# Shaping a nanobody against ribosome-binding factor A

The target is ribosome-binding factor A from Chloroflexota: MQASRRTERVNVLLRQKLSEIIAQEMKDPRLAHIITIVHVGISRDLRHAKVFTSVLGGPEESNAAVETLNAASGFLRRELTTRVSLKTIPFLSFILDNSIEEGTYILRKITEVGSKDSSEDTSDEQ

The starting binder is a nanobody, numbered sequentially along its chain: DVQLQESGGGLVQAGGSLRLSCAASGSSILGFSSGWWRQAPGKEREFVARIQLAILTELADSVKGRFTISIDSAENTLALQMNRLKPEDTAVYYCFAYLGGDYWGQGTQVTVSS

Folding the sequences together gives this model.
Amino acid sequence: MQASRRTERVNVLLRQKLSEIIAQEMKDPRLAHIITIVHVGISRDLRHAKVFTSVLGGPEESNAAVETLNAASGFLRRELTTRVSLKTIPFLSFILDNSIEEGTYILRKITEVGSKDSSEDTSDEQ
Amino acid sequence: DVQLQESGGGLVQAGGSLRLSCAASGSSILGFSSGWWRQAPGKEREFVARIQLAILTELADSVKGRFTISIDSAENTLALQMNRLKPEDTAVYYCFAYLGGDYWGQGTQVTVSS
Repeated sequence: MQASRRTERVNVLLRQKLSEIIAQEMKDPRLAHIITIVHVGISRDLRHAKVFTSVLGGPEESNAAVETLNAASGFLRRELTTRVSLKTIPFLSFILDNSIEEGTYILRKITEVGSKDSSEDTSDEQ
Repeated sequence: DVQLQESGGGLVQAGGSLRLSCAASGSSILGFSSGWWRQAPGKEREFVARIQLAILTELADSVKGRFTISIDSAENTLALQMNRLKPEDTAVYYCFAYLGGDYWGQGTQVTVSS
């Protein structure tokens, strides 16, 4: 419980500070509407953090944005060191968030009870 | 070590077109911000166009509707398509990328004759 609570506080802090850094480094306020950090999942040893990122746009724009954030991850990590008081600043990996798509798939499987083709049901599982 | 190399500059008559290209080596051209700046003789370097996070493009007011900026990630290049060129567009054009640090190309001369 305490490790989980500590990890949750770190995740929330990282989400907040990364969102601030990205907004500050972008000079176009429209970017704040396009890029959203949904969730941060830090590893137990606090050395690595997965940064789940939602991108408003098509698949091509979404993949390019995440690729760009990963290319800049060293810079973003350095900016964190000046903005948070953590013993260890994690290495960052930006991942495209597809939670809406996953939720839709689950609902579709439930609605399609009696469907003869089970391969449909497994193509987009969590 | 990251290097940016511009190409495609030259002499063109007013109303003509040029396409500038910037090839990156040592890193992806996909940077936090990548773009083009230019410097005319006796003037300070000025912003022309940029792409942020490969999503948002911004163009200087003086080139809107005439210039287009794009990235070709397969070729690792940044391009500037310049149409309806005017003598006022005469300058050295510099490729710029923010790739965890500031990187500048050496520049390519664009000259637009009247």

Every structure and binding effect described here comes from prediction, and none from measurement.

## The nonpolar side chains of CDR1 and CDR2

We begin with two substitutions, L30E in CDR1 and L56V in CDR2. The binder's Leu30 rests against the target's Glu67, while Leu56 lies among the target's Asp28, Arg30, Leu31 and Ile34. The modelled interface deteriorates, and the starting design remains the current lead. The variant has no reliable pose to inspect. Glutamate might be repelled by Glu67, or valine might be too short for its site.

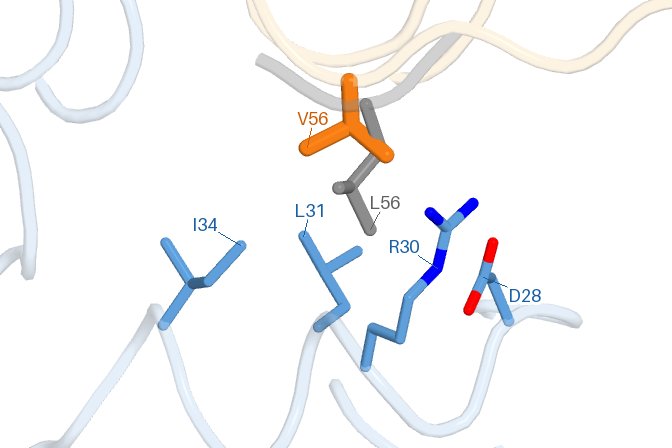
L56V on the earlier pose, near Asp28, Arg30, Leu31 and Ile34, with the old side chain gray, the new one orange and target residues blue. Only one of the repeated predictions is pictured each time, with dashes for its possible hydrogen bonds; only those that persist from model to model count as bonds in the text.

Next come F32W and L56A. Phe32, in CDR1, sits against the target's Glu25, Met26, Ala72 and Leu76, and Leu56 has the neighbors we just met. This variant is expected to be a weaker binder and is set aside. Its placement is uncertain too. Tryptophan could crowd one site, while alanine probably leaves a gap at the other.

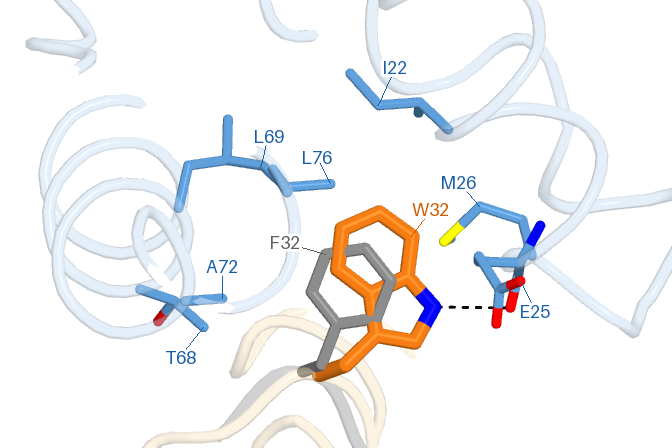
F32W among the target's Glu25, Met26, Ala72 and Leu76.

Now take L53Y and A54F, adjacent in CDR2. Leu53 nestles among the target's Met26, Ile35, Thr68 and Leu69, and Ala54 meets its Ala64. The modelled interface deteriorates, so we keep the starting design. No dependable pose emerges, perhaps because this closely fitted surface lacks room for two aromatic rings.

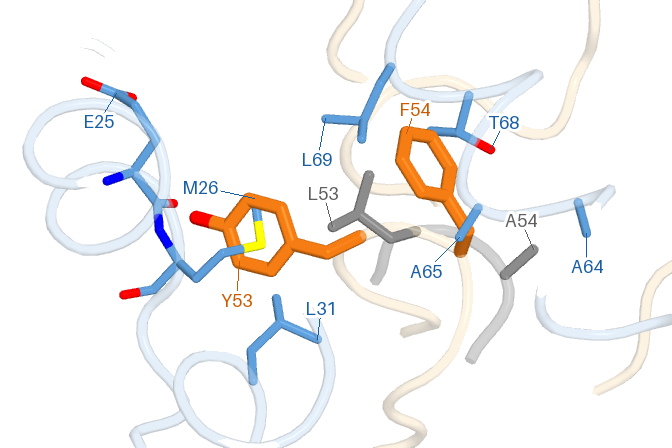
L53Y and A54F on the earlier pose, near the target's Met26, Ala64, Thr68 and Leu69.

The following round pairs Q52R with A54S. Gln52, also in CDR2, only grazes the target's Met26, Lys27, Asp28 and Leu31, while Ala54 leans on Ala64. The modelled interface is essentially unchanged, and neither substitution is adopted. Ser54 keeps the Ala64 contact and hydrogen-bonds to the target's Thr68, but Arg52 merely brushes Asp28. An extra hydrogen bond need not bring a net gain.

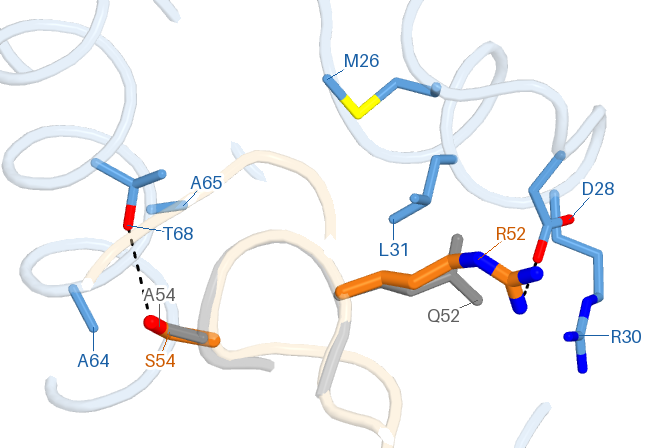
Q52R and A54S, with the old binder laid onto the new pose, near the target's Asp28, Ala64 and Thr68.

F32R changes only the ring that lies against the target's Glu25, Met26, Ala72 and Leu76. We get what is expected to be a weaker binder, and Phe32 stays. The variant cannot be placed with confidence. Although Glu25 offers an opposite charge, the site is mostly nonpolar, and burying arginine there is probably costly.

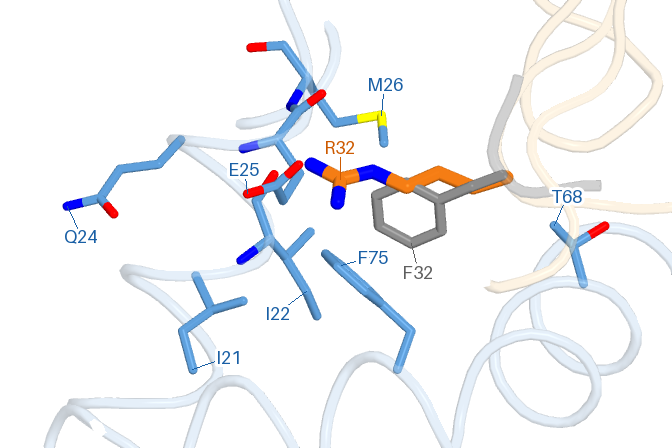
F32R on the earlier pose, near the target's Glu25, Met26 and Phe75.

## Around the target's Met26 and Asp28

With Q52K we return to the glutamine that skims the target's loop around Asp28. The modelled interface improves, and this design becomes the current lead. Lys52 forms a salt bridge with Asp28, and in CDR3 the binder's Leu99 gains contact with the target's Ala71. The likely benefit is that a loose polar contact becomes a well-placed charge pair.

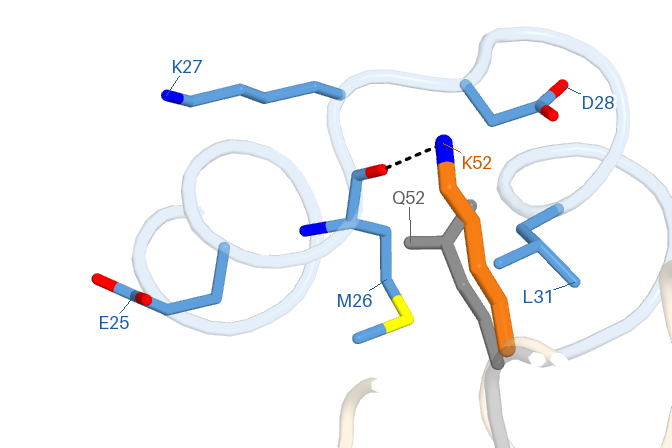
Q52K beside the target's Met26, Lys27, Asp28 and Leu31.

On that background come G31S and S33K in CDR1. Gly31 hardly reaches the target's Thr68, and Ser33 has no consistent partner. Together they give what is expected to be a stronger binder, and both are carried forward. Ser31 still only grazes Thr68, whereas Lys33 lies against the target's Met26. Lysine's long hydrocarbon stem suits a methionine neighbor, though we cannot divide the credit between the substitutions.

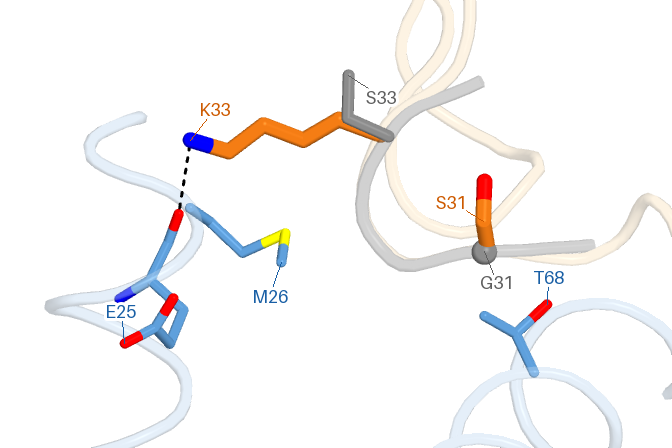
G31S and S33K near the target's Glu25, Met26 and Thr68.

Then we try K33N and K52R, replacing the lysine against the target's Met26 and the one paired with its Asp28. The modelled interface deteriorates, and both lysines stay. Asn33 has no steady contact, plausibly because it is too short. Arg52 keeps the salt bridge but fits less closely against Asp28, so either change could contribute.

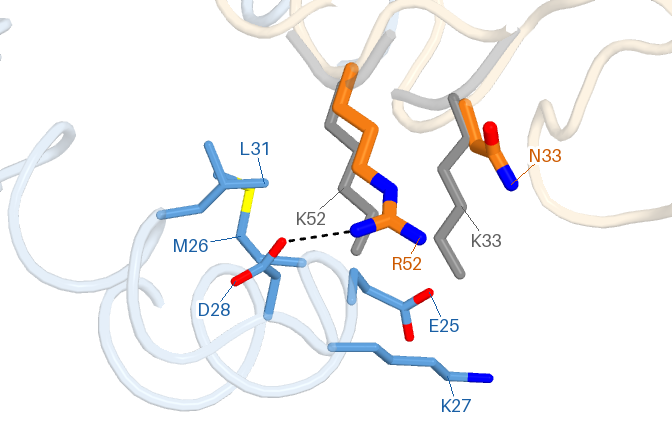
K33N and K52R near the target's Glu25, Met26 and Asp28.

## The flanks of the site, CDR1 and CDR3

Consider L30I together with Y98F. Leu30 now touches the target's Glu67 and Thr68, while Tyr98, in CDR3, rests on the target's Glu25 and hydrogen-bonds to it. The variant is expected to be a weaker binder than the current lead and is dropped. Phe98, lacking the hydroxyl, scarcely reaches Glu25, and Ile30 shifts to Ala64.

The binder's Phe32 gains Thr68 and Leu69, but its Lys33, Leu53 and Ala54 lose Met26, Leu69 and Ala64, respectively. These modest substitutions seem to disturb the wider fit.

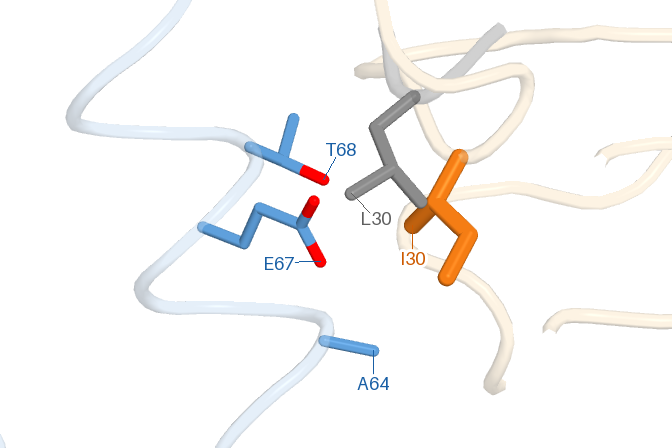
L30I beside the target's Ala64, Glu67 and Thr68.

L99E alters the CDR3 leucine that sits against the target's Ala72. The modelled interface deteriorates, so leucine is retained. Glu99 touches both Ala72 and Phe75, but neither can compensate for taking a carboxylate out of water, which probably explains the cost.

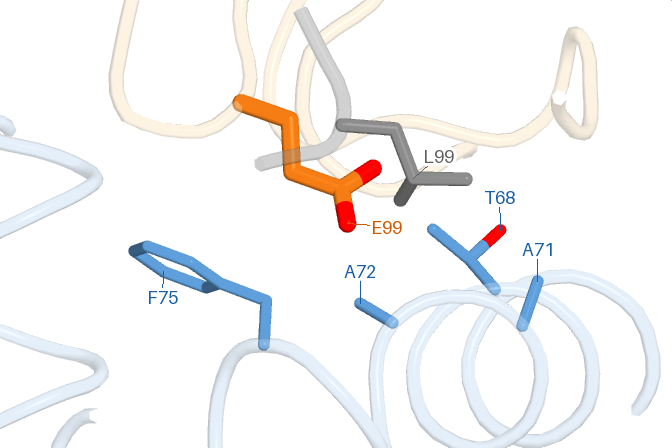
L99E near the target's Ala71, Ala72 and Phe75.

I29V removes one methylene group from a CDR1 residue that has no regular contact with the target. The modelled interface improves greatly, making this the current lead. Val29 has no steady partner either, and the differences appear elsewhere.

The binder's Ser31 settles against Thr68, its Lys52 against Met26, and its Thr57 forms a backbone hydrogen bond with the target's Arg30. Meanwhile Leu30 lets go of Glu67 and Thr68, and Phe32 leaves Leu76. The smaller side chain may let CDR1 seat differently, though the contacts alone do not explain so large a gain.

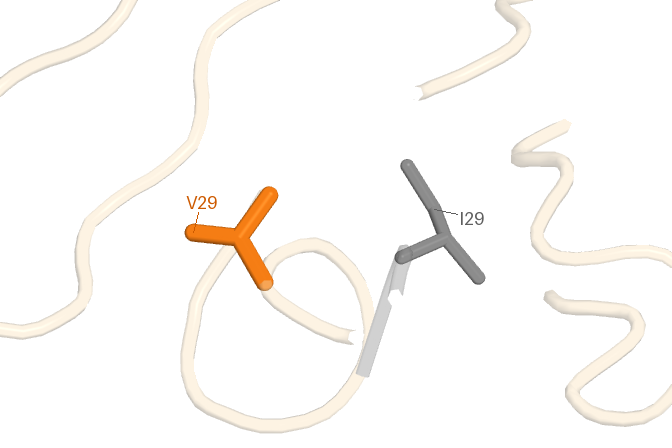
I29V, with the old binder laid onto the new pose and no target residue close enough to be drawn.

Next we combine A54L and Y98W. Ala54 by now only brushes the target's Ala64 and Thr68, and Tyr98 still hydrogen-bonds to its Glu25. This design is expected to be a much weaker binder, and we discard it. Leu54 presses against Ala64, Trp98 touches Glu25 and Phe75 without the hydrogen bond, and the binder's Leu53 picks up Thr68. Despite the added contact, one or both larger side chains may strain the fit.

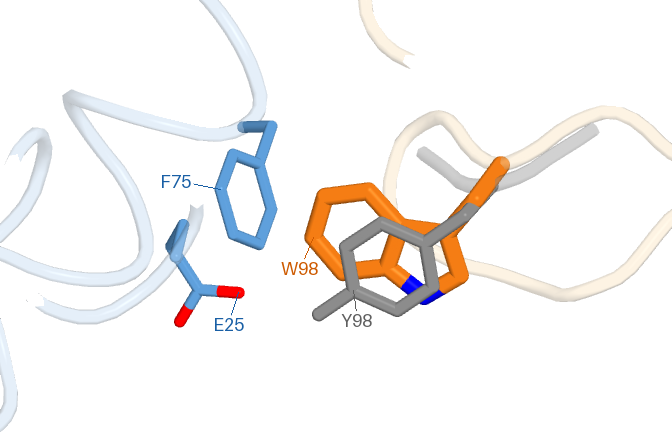
Y98W beside the target's Glu25 and Phe75.

L99E comes up again, now in a design whose Leu99 touches both Ala72 and Phe75 of the target. Here the modelled interface deteriorates sharply, and the current lead stands. Glu99 keeps those neighbors, again putting charge on a nonpolar patch. Farther away, the binder's Thr57 loses its bond to Arg30, Ile55 trades Glu61 for Ile34 and Ala65, and Phe32 regains Leu76. The mismatch may shift the whole binder.

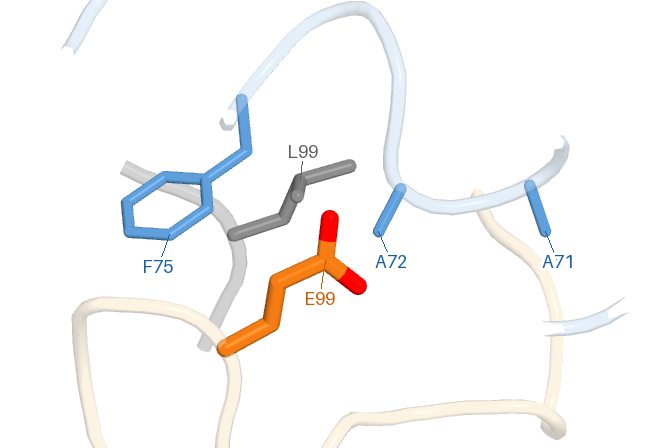
L99E against the target's Ala71, Ala72 and Phe75.

What about Y98R and L99E together? They replace the tyrosine bonded to the target's Glu25 and the leucine on its Ala72 and Phe75. A much weaker binder is expected, and the pair is not kept. Arg98 makes only glancing contact with Glu25, Glu99 remains on the nonpolar patch, and Lys52 draws closer to the target's Asp28. Since L99E alone does comparable harm, this round says little about arginine.

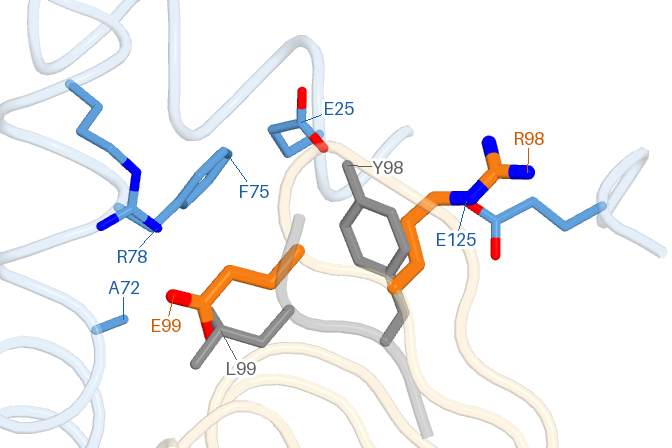
Y98R and L99E near the target's Glu25, Ala72, Phe75 and Arg78.

## The center of the site and its rim

K52Y replaces a lysine that lies against the target's Met26, hydrogen-bonds to that residue's backbone and pairs with Asp28. The modelled interface deteriorates markedly, so Lys52 stays. Tyr52 keeps only the packing against Met26. The binder's Leu53 gains Thr68, but Lys33 loses a hydrogen bond to the Glu25 backbone and Thr57 loses its bond to Arg30. A neutral ring apparently cannot sustain this polar network.

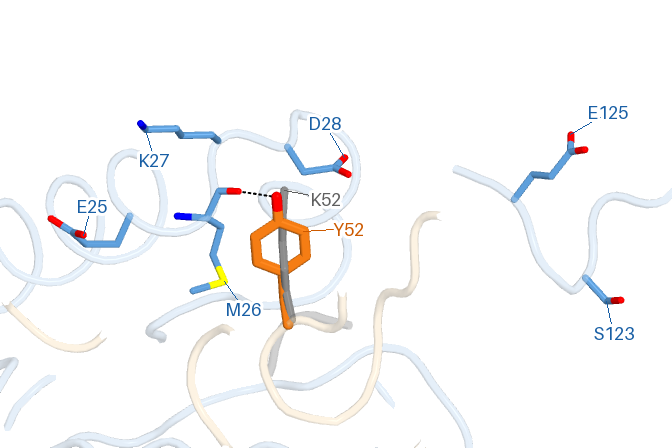
K52Y near the target's Glu25, Met26, Lys27 and Asp28.

At the edge of CDR1, S28K changes a serine that just skims the target's Ala71. The modelled interface holds about steady, and we keep the current lead. Lys28 skims Ala71 just as lightly, and its charge probably stays in solvent.

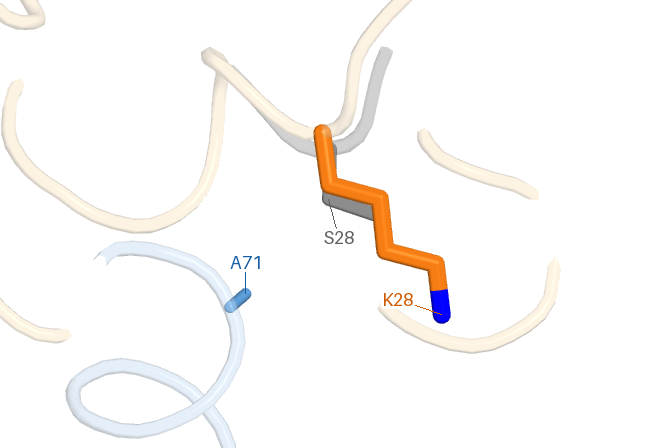
S28K near the target's Ala71.

K52R now appears alone, replacing the lysine that engages the target's Met26 and Asp28. It is expected to be a weaker binder and is not adopted. Arg52 preserves the backbone hydrogen bond and the salt bridge, packs against both residues, and the binder's Leu53 gains Thr68. However, the arginine also comes close to the target's positively charged Arg30. That repulsion may be why the slimmer lysine is preferred.

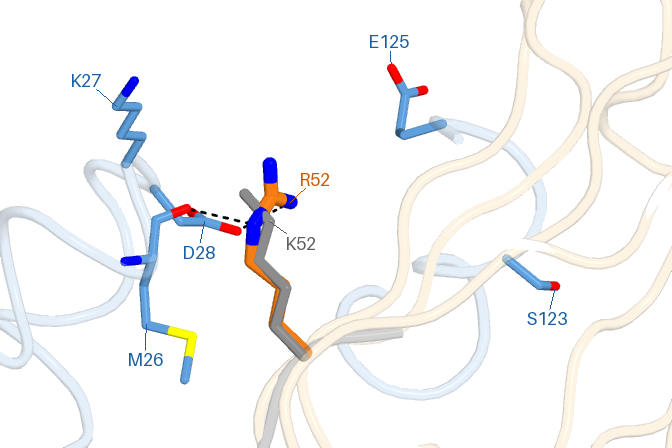
K52R near the target's Met26, Lys27 and Asp28.

F32L exchanges the ring now surrounded by the target's Glu25, Met26, Ala72 and Phe75 for a smaller aliphatic group. The modelled interface deteriorates, and phenylalanine remains. Leu32 keeps the nonpolar neighbors but loses Glu25. The binder's Ser31 also slips from Thr68, while Ile55 gains Ile34 and Ala65. Being hydrophobic seems insufficient here without the ring's size and flat shape.

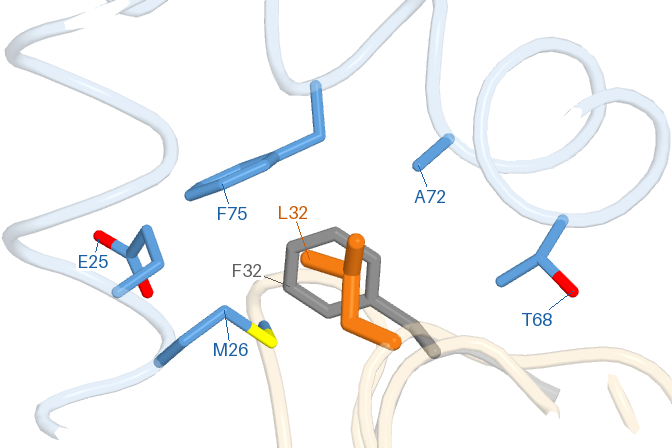
F32L among the target's Glu25, Met26, Ala72 and Phe75.

Now take S28P with Y98R. Ser28 lightly touches the target's Ala71, and Tyr98 rests on Glu25 and hydrogen-bonds to it. The modelled interface improves, and both substitutions enter the current lead. Neither new residue has a steady target contact. Instead, the binder's Val29 reaches Ala71 and Ser31 hydrogen-bonds to Thr68, while Leu99 gives up Ala72.

Proline may stiffen CDR1 in a useful shape, and arginine may suit the acidic surroundings, but we cannot separate their effects. The tyrosine's hydrogen bond is dispensable in this combination.

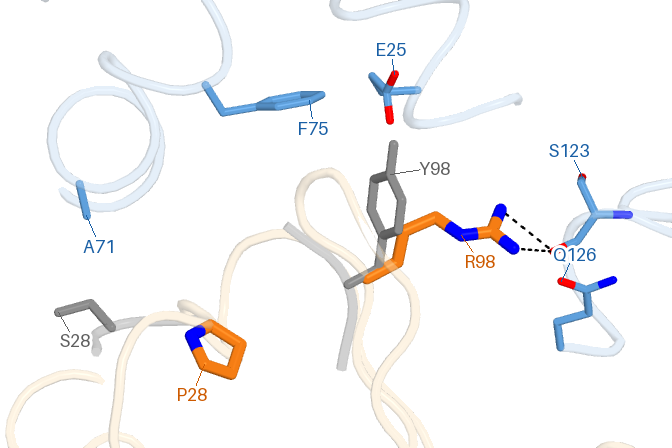
S28P and Y98R near the target's Glu25, Ala71 and Phe75.

## What the target asks of a binder

The best design overall carries S28P, I29V, G31S, S33K, Q52K and Y98R. It has a confidently modelled interface and is expected to be a much stronger binder than the starting nanobody.

Its sequence is: DVQLQESGGGLVQAGGSLRLSCAASGSPVLSFKSGWWRQAPGKEREFVARIKLAILTELADSVKGRFTISIDSAENTLALQMNRLKPEDTAVYYCFARLGGDYWGQGTQVTVSS

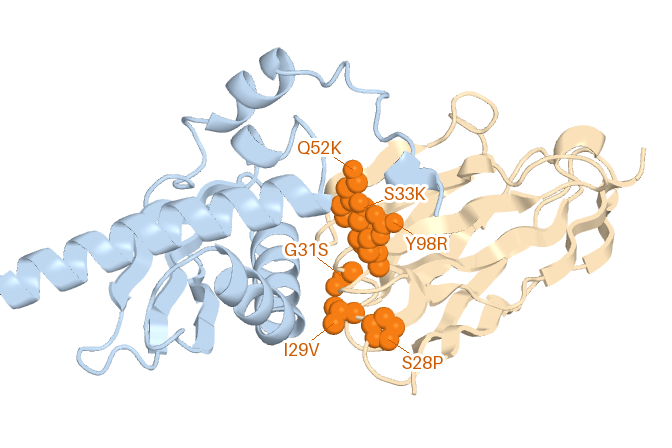
The whole final complex, with the target pale blue, the binder pale orange and the side chains that differ from the start as orange spheres.

The predictions favor a nonpolar core. The binder's Phe32 fits among the target's Glu25, Met26, Thr68, Ala72 and Phe75, and Leu99 covers Phe75. In CDR2, Leu53 meets Met26, Ile35 and Leu69, a small Ala54 faces Ala64, Ile55 rests on Glu61, and Leu56 lies against Arg30 and Leu31. Support for keeping positions 53, 54 and 56 as they are is less direct, because they change only in pairs with other substitutions.

Around that core, the predictions favor precisely placed polar groups. The binder's Lys52 pairs with the target's Asp28 and bonds to the Met26 backbone, Lys33 reaches the Glu25 backbone, Ser31 bonds to Thr68, and Thr57 makes a backbone bond with Arg30. Valine is preferred to isoleucine at binder position 29, probably for its effect on loop shape, and Pro28 and Arg98 are favored as a pair.

On the same predicted evidence, avoid glutamate at binder position 99, arginine or leucine at 32, and tyrosine or arginine in place of Lys52. Be wary of adding bulk at 32, 53 or 54 and of shortening Leu56, since this surface appears to reward matching shape and charge more than additional contact.